The binder covers a surface of a HEPN domain-containing protein where an exposed strand runs beside a helix rich in aromatic residues. All structures and binding effects described here are computed, not measured.

The target sequence is: MDYERLPSTWVIEEARAFLRAAQILEQGASNGDFHLYWPAVMNSALVSELLLKSFLVEADPRFPRSEYDPEGHLRLVAGLPGNRHGLMDLYNAIPIELANQLRETSERLAPGFQLEKWITASSKLFVGTRYPYEANSVQAVDLDVLKLAPHLDQVLEEMTRQPVSARL

The starting design, a 73-residue minibinder, is: MSEKVIVTLLVETKSGRPIIISFMAPKAIAEKAIKEIAEKAAKIETDNLDDVVEIFEEILEEVEEEYEEELEE

Predicted structure:
């Protein structure tokens, strides 16, 4: 196979391990250990990043399918800036047909879920100074950002269940 | 100078928006700040997180100044 069906189920499965971790941390935090909300939010942001990147991978020509590597490897598509991207940059890089399917599925599964709003908000997870151990330093986050990753996971599960979600 | 603590609070704005806040302060300052933050969070009408953070930073500064004045003879 010289190309991957998008969104990539390989990348999605990697993201789901972090989603499970974020949900465990959130559950612990909601039981009164509020410090756990910070790693929950960090893991949730990573999940969202990976789920958006699942639309942006291709077969890596340096590691083609062979007798010794029958599945090959994936890489990010060319033209993305740098190694770390804002979530909105990743979202805007999704090919238009796939982006339209993503938005349509998102609205169908959760009417009125403001997808672009929460992608933007997740890019601004921490407001104030970043280190609470500094004097007059306050770090804050809106816990509703935790809603994005589970929503994207449900959307991508629906999209990958449909035959021929997109053609390259 | 008292022992410093890290405080993490779950607060809700007037609109019901759940916000987690963390800061570090000497215990006496932290205790005063917790009370003021909890009281003022319930009166916050803005949903702009930057504005909310500014309010809480102001509270912490005021409590810290009051504490320092109490230490002066």
């Amino acid at each position: 196979m010289d190309y991957e069906r998008l969104p990539s189920t390989w990348v999605i499965e990697e993201a789901r391990a972090f989603l499970r971790a974020a949900q465990i941390l959130e559950q612990g935090a909601s039981n009164g250990d509020f410090h756990l909300y910070w790693p929950a939010v960090m893991n949730s942001a990573l999940v969202s990043e990976l789920l958006l990147k699942s639309f942006l991978v291709e077969a890596d020509p340096r590691f083609p399918r062979s007798e010794y590597d029958p599945e090959g490897h994936l890489r990010l598509v060319a033209g993305l800036p740098g190694n770390r991207h804002g979530l909105m940059d990743l979202y805007n890089a999704i090919p238009i047909e796939l982006a339209n399917q993503l938005r349509e599925t998102s609205e169908r599964l959760a009417p009125g879920f403001q997808l672009e709003k929460w992608i933007t908000a997740s890019s601004k997870l921490f407001v104030g100074t970043r280190y609470p151990y500094e004097a007059n330093s306050v770090q804050a986050v809106d816990l509703d950002v935790l809603k994005l990753a589970p929503h994207l996971d449900q959307v991508l599960e629906e999209m990958t269940r449909q035959p021929v979600s997109a053609r390259l | 100078m008292s022992e410093k603590v890290i405080v993490t609070l779950l607060v809700e704005t007037k609109s019901g928006r759940p916000i987690i806040i963390s800061f570090m302060a000497p215990k006496a300052i932290a205790e005063k700040a917790i009370k003021e933050i909890a009281e003022k969070a319930a009166k916050i009408e803005t949903d702009n997180l930057d504005d909310v953070v500014e309010i809480f930073e102001e509270i912490l500064e005021e409590v810290e100044e009051e504490y320092e004045e109490e230490l002066e003879e």

The binder's second strand pairs with the target backbone: P18, I20 and S22 form hydrogen bonds with target L143, V141 and Q139, respectively. Its first strand faces target F34 and H35, and its second helix lies across target V138, A140 and V141. Each step substitutes binder residues in the current lead, the best design so far, and is judged against it.

The L10M/I20V/F23H variant, modelled with the target, is seemingly a weaker binder. In the starting design, L10 touches target F34, F23 touches V138, and I20 rests against Y37, W38 and L143. The variant cannot be placed reliably, so its contacts are unknown, though shortening I20 may leave that hydrophobic patch underfilled.

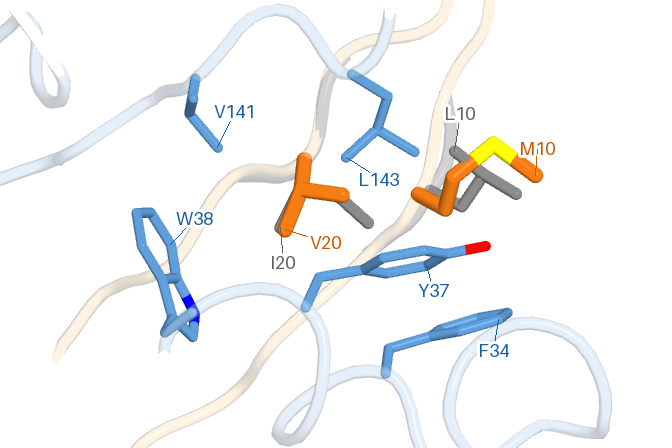
I20V and L10M near target F34, Y37, W38 and L143, with old side chains gray, new ones orange and target residues blue. The close-ups each come from a single predicted structure, whose polar contacts are dashed; the description keeps to bonds found in a majority of the models.

L10W/I19Y/I21Q seems to hurt predicted binding. Again no dependable pose emerges. Binder I19 and I21 only graze the target, so replacing them may disturb the binder's own packing, while tryptophan may crowd target F34.

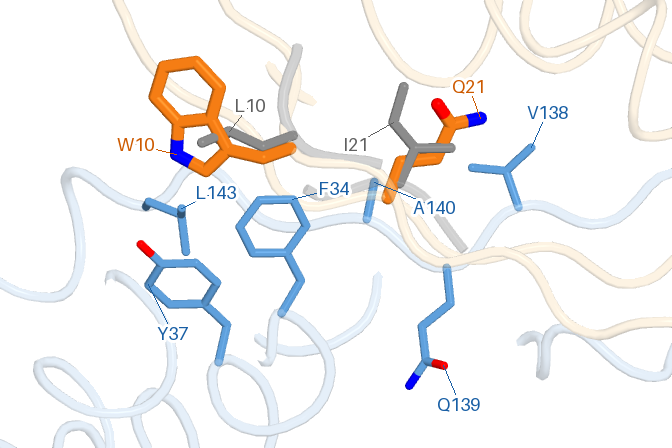
L10W and I21Q near target F34, Y37, V138 and A140.

For binding to the target, T8S is predicted to be beneficial. Serine keeps threonine's contacts with target F34 and H35, including the hydrogen bond to H35, and adds a hydrogen bond to W38. Removing the methyl group may let the hydroxyl settle more freely among these rings. Although binder L49 and V53 lose contact with target V127, this variant becomes the current lead.

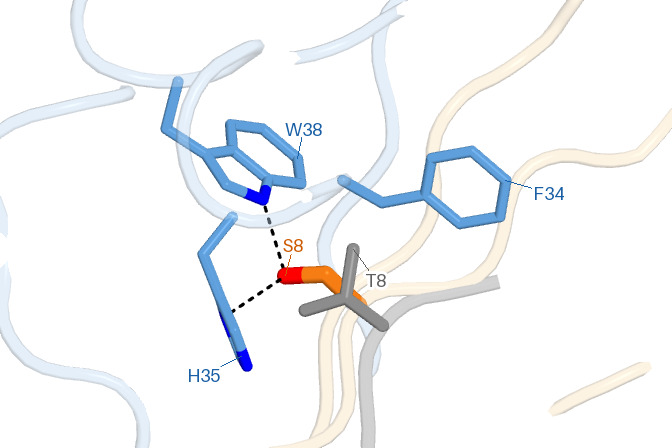
T8S beside target F34, H35 and W38.

With P18K/I21V/E61K, computed binding improves, and all three substitutions carry forward. K18 retains the backbone hydrogen bond to target L143 but gives up proline's contact with D144. V21 still only brushes the target, and K61 has no steady partner there. Lysine may suit a strand better than proline, but the contacts do not single out a cause.

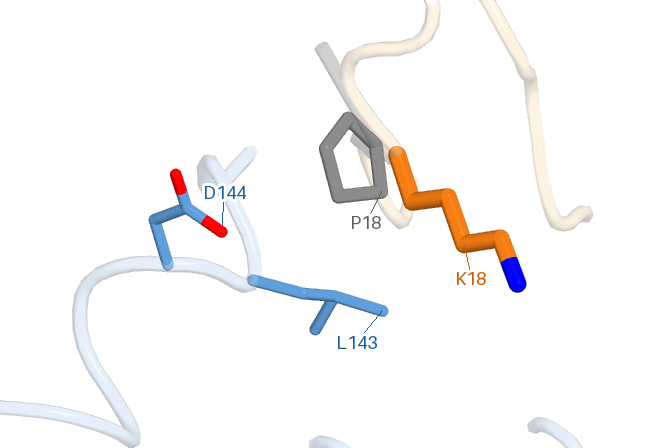
P18K beside target L143 and D144.

R17F is worth a look, because it impairs modelled binding. Arginine forms salt bridges with target D142 and D144, whereas phenylalanine merely rests against D142. Contacts gained elsewhere apparently cannot make up for leaving this acidic pair without its positive partner.

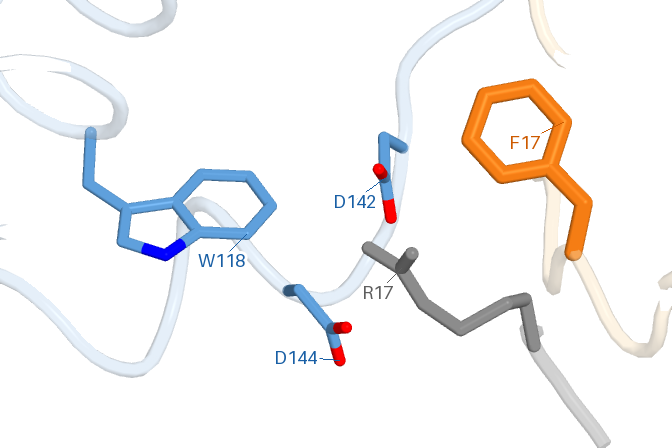
R17F near target W118, D142 and D144.

When L10Y is evaluated for binding, the prediction is unfavorable. Tyrosine keeps the contact with target F34 and reaches L143, but binder I20 loses F34 and V141, and binder R17 loses its salt bridge to D144. The larger ring seems to gain ground at its neighbors' expense.

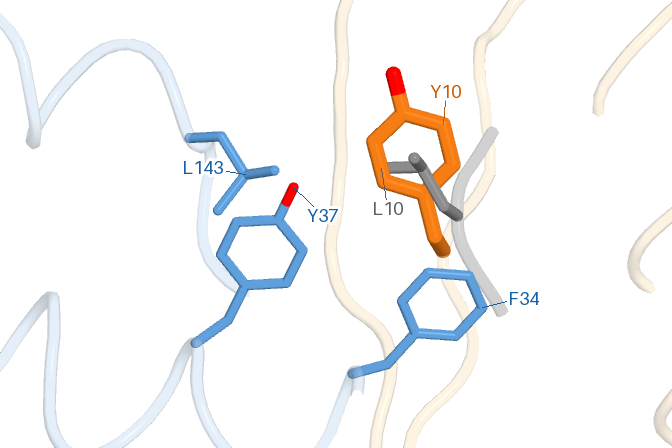
L10Y among target F34, Y37 and L143.

In the model, the L10I/V21Y/L49N variant appears to be a far weaker binder. It has no reliable placement on the target. In the current lead, L49 covers target A140, V141 and D142, and polar asparagine is plausibly a poor cover for the two nonpolar residues, although either accompanying substitution could contribute.

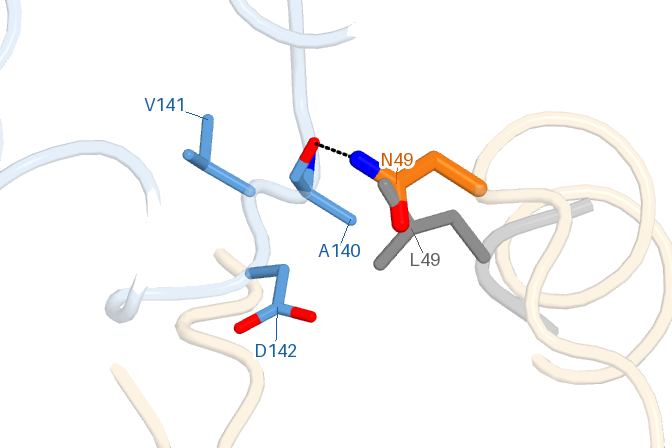
L49N beside target A140, V141 and D142.

K18Y/I19L seems to matter little for predicted binding, and the current lead stays. Y18 keeps the backbone hydrogen bond to target L143 while losing the packing against it, and L19 settles against target D142. These changes may offset each other, or position 18 may act mainly through its backbone.

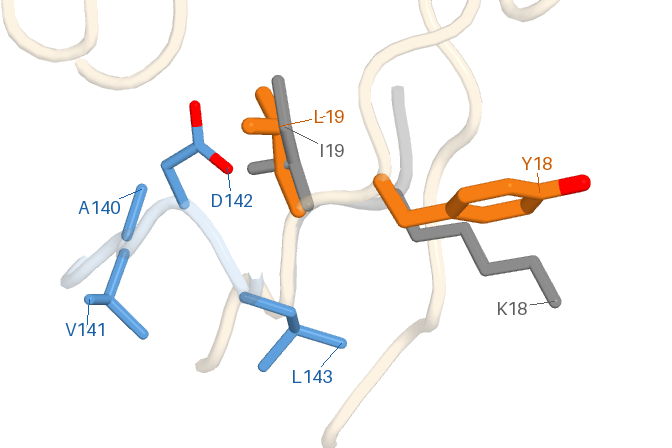
K18Y and I19L along target A140, V141, D142 and L143.

For binding, I19V/I20Q/S22H is computed to be strongly detrimental. The backbone pairing survives, and V19 touches target A140, but Q20 loses F34 and V141 and brings a polar amide against Y37, W38 and L143. H22 lacks serine's hydrogen bond to target W38, and binder S8 loses its bond to H35. Strand pairing alone seems insufficient without suitable side chains.

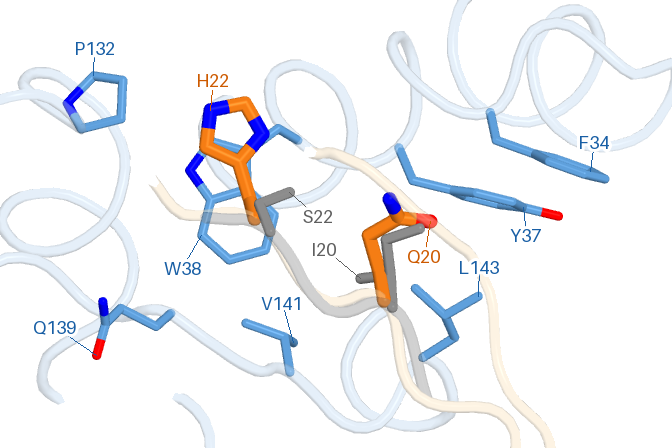
I20Q and S22H near target F34, Y37, W38, Q139 and V141.

Binding with L49M/V53I is expected to improve, and the pair joins the current lead. M49 covers target A140, V141 and D142 as leucine does, while position 53 shifts from V138 to A140. Flexible methionine and the larger isoleucine may together fit the target strand more closely, even though binder I20 loses contact with V141.

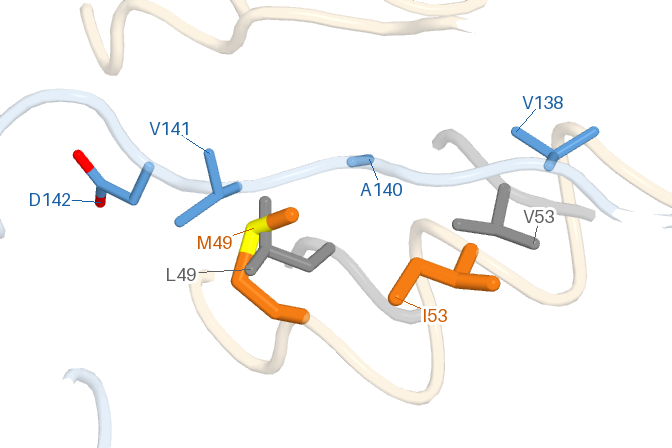
L49M and V53I against target V138, A140, V141 and D142.

L10W/S22L/D50E deserves attention, because it greatly impairs predicted binding. W10 only skims target F34, and binder I20 loses that residue. L22 touches target W38 and P132 but cannot supply serine's side-chain hydrogen bond. Since E50 preserves the salt bridge to target K124, the other two substitutions are the likelier causes.

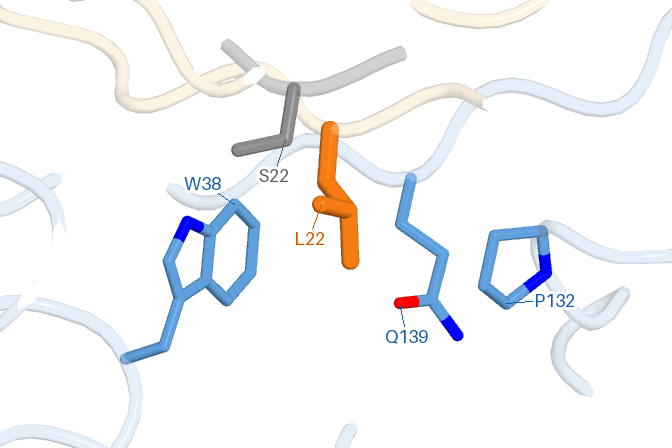
S22L near target W38, P132 and Q139.

For M49W/D50N/L60N, the computed verdict on binding is strongly unfavorable. W49 touches the same target residues as methionine, and N60 still meets V138, but neutral N50 loses the salt bridge to target K124. The missing charge, the bulk at 49 and a polar group against valine could each carry a cost.

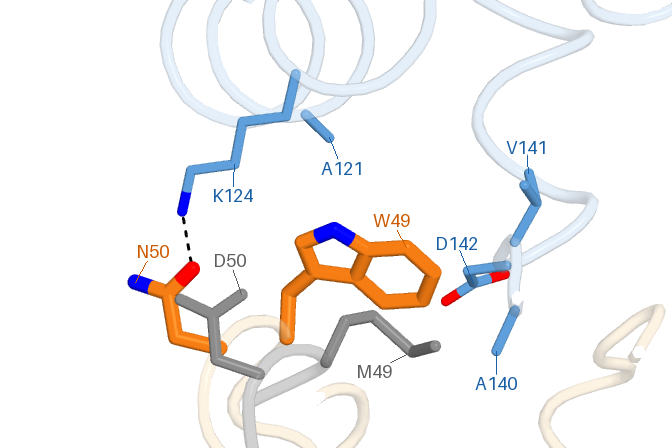
M49W and D50N near target A121, K124, A140 and V141.

The I19V variant, modelled in the complex, seems a weaker binder. Either side chain only brushes target A140, V141 and D142. With valine, however, binder M49 loses A140 and V141, and binder S22 loses its hydrogen bond to W38. Despite gains elsewhere, this suggests that isoleucine helps hold other interface residues in position.

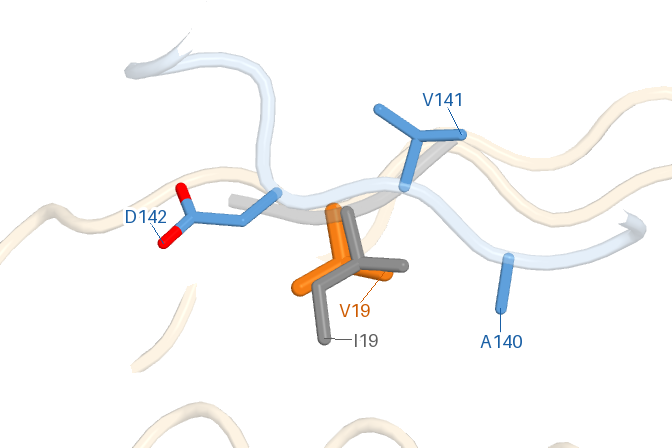
I19V beside target A140, V141 and D142.

K18H/I19Q/I20V seems to hurt modelled binding severely. The backbone hydrogen bonds persist and H18 rests on target L143, but the shorter V20 no longer reaches F34. Q19 makes only glancing contact, and its polarity may undermine whatever support isoleucine provides.

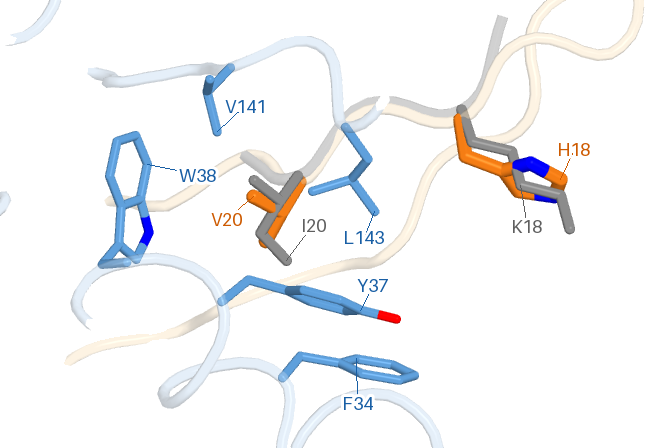
I20V and K18H near target F34, Y37, W38 and L143.

For binding to the target, L10V/A25V/F56L is predicted to be beneficial, and all three are retained. V10 touches target Y37 and L143 as well as F34, and L56 settles onto V138, which phenylalanine only grazes. Position 25 still has no steady target contact. Binder I19 and I20 both gain V141, while I53 loses A140. The smaller side chains at 10 and 56 may allow closer seating, though no substitution is tested alone.

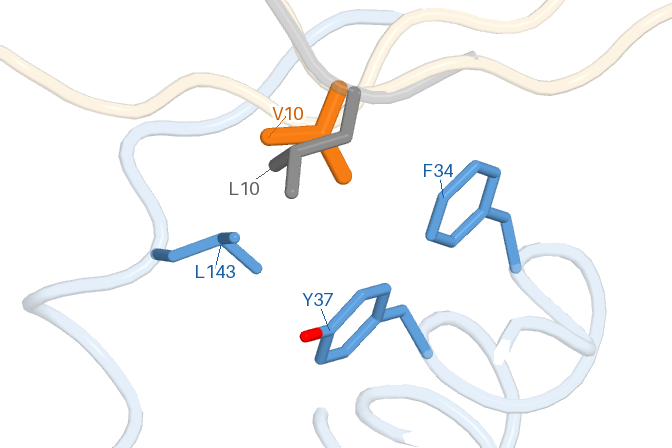
L10V among target F34, Y37 and L143.

With I6L/E64I, computed binding worsens sharply. L6 meets target H35 more fully than isoleucine does, and position 64 has no steady target contact in either form, so the contacts do not explain the loss. An effect on the binder's own fold is possible.

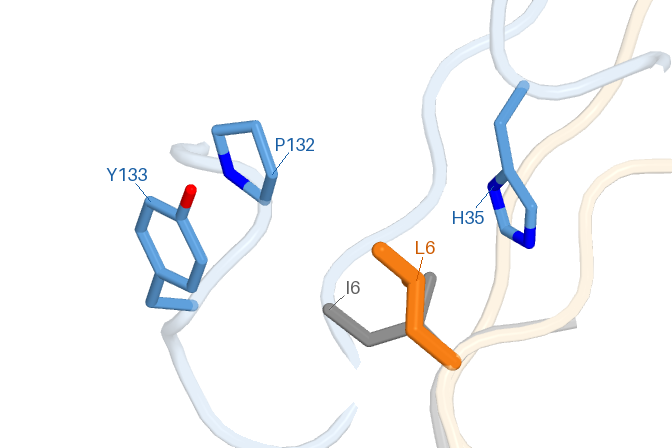
I6L near target H35, P132 and Y133.

D47E/V63N merits a look, because it impairs expected binding. E47 comes just within reach of target K117, and position 63 stays out of the interface. Binder E57 gains a salt bridge to target R130, but R17 loses its bridge to D144 and I19 loses V141, suggesting an indirect cost.

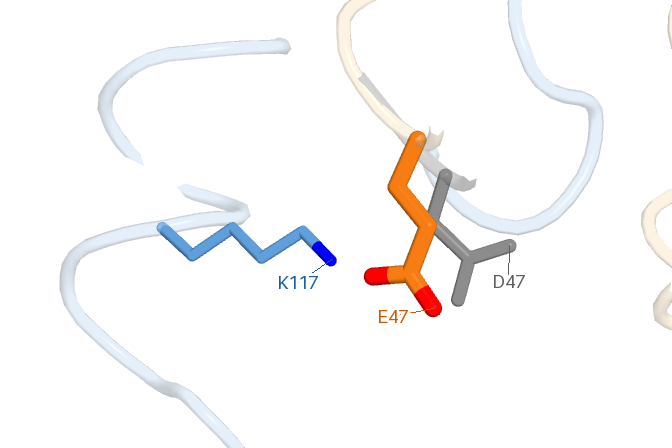
D47E near target K117.

The best design overall carries T8S/L10V/P18K/I21V/A25V/L49M/V53I/F56L/E61K. It is predicted to bind far better than the starting design, and its interface is modelled with confidence.

Its sequence is: MSEKVIVSLVVETKSGRKIIVSFMVPKAIAEKAIKEIAEKAAKIETDNMDDVIEILEEILKEVEEEYEEELEE

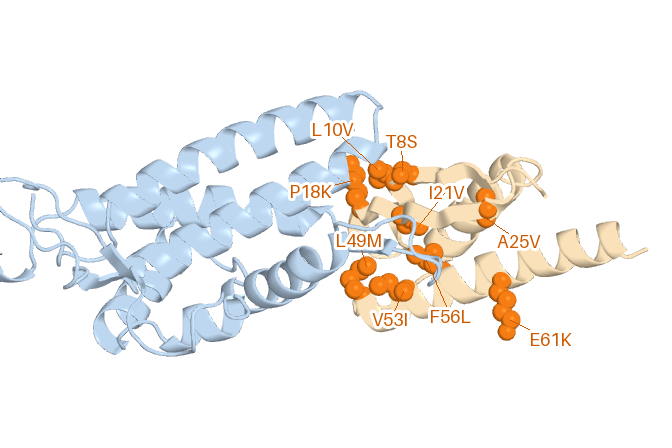
The final complex, with the target pale blue, the binder pale orange and side chains that differ from the start as orange spheres.

Against this target, the predictions favor a binder strand that pairs with the backbone of Q139, V141 and L143. On that strand they favor isoleucine at 20 to fill the patch around target F34, Y37 and W38, a small hydroxyl at 22 to bond with W38, arginine at 17 to meet D142 and D144, and isoleucine at 19, apparently as support. Alongside, serine at 8 suits target H35, and a compact aliphatic residue at 10 appears to suit F34. On the binder helix, the preferred combinations put medium-sized hydrophobic side chains at 49, 53 and 56 and keep an acid at 50.

The predictions disfavor aromatic residues at 10, loss of the charge at 17 and a shorter side chain at 19. Less certainly, because the evidence comes from combined substitutions, they also disfavor shorter or polar residues at 20, bulk at 22, and polar or very large residues at 49.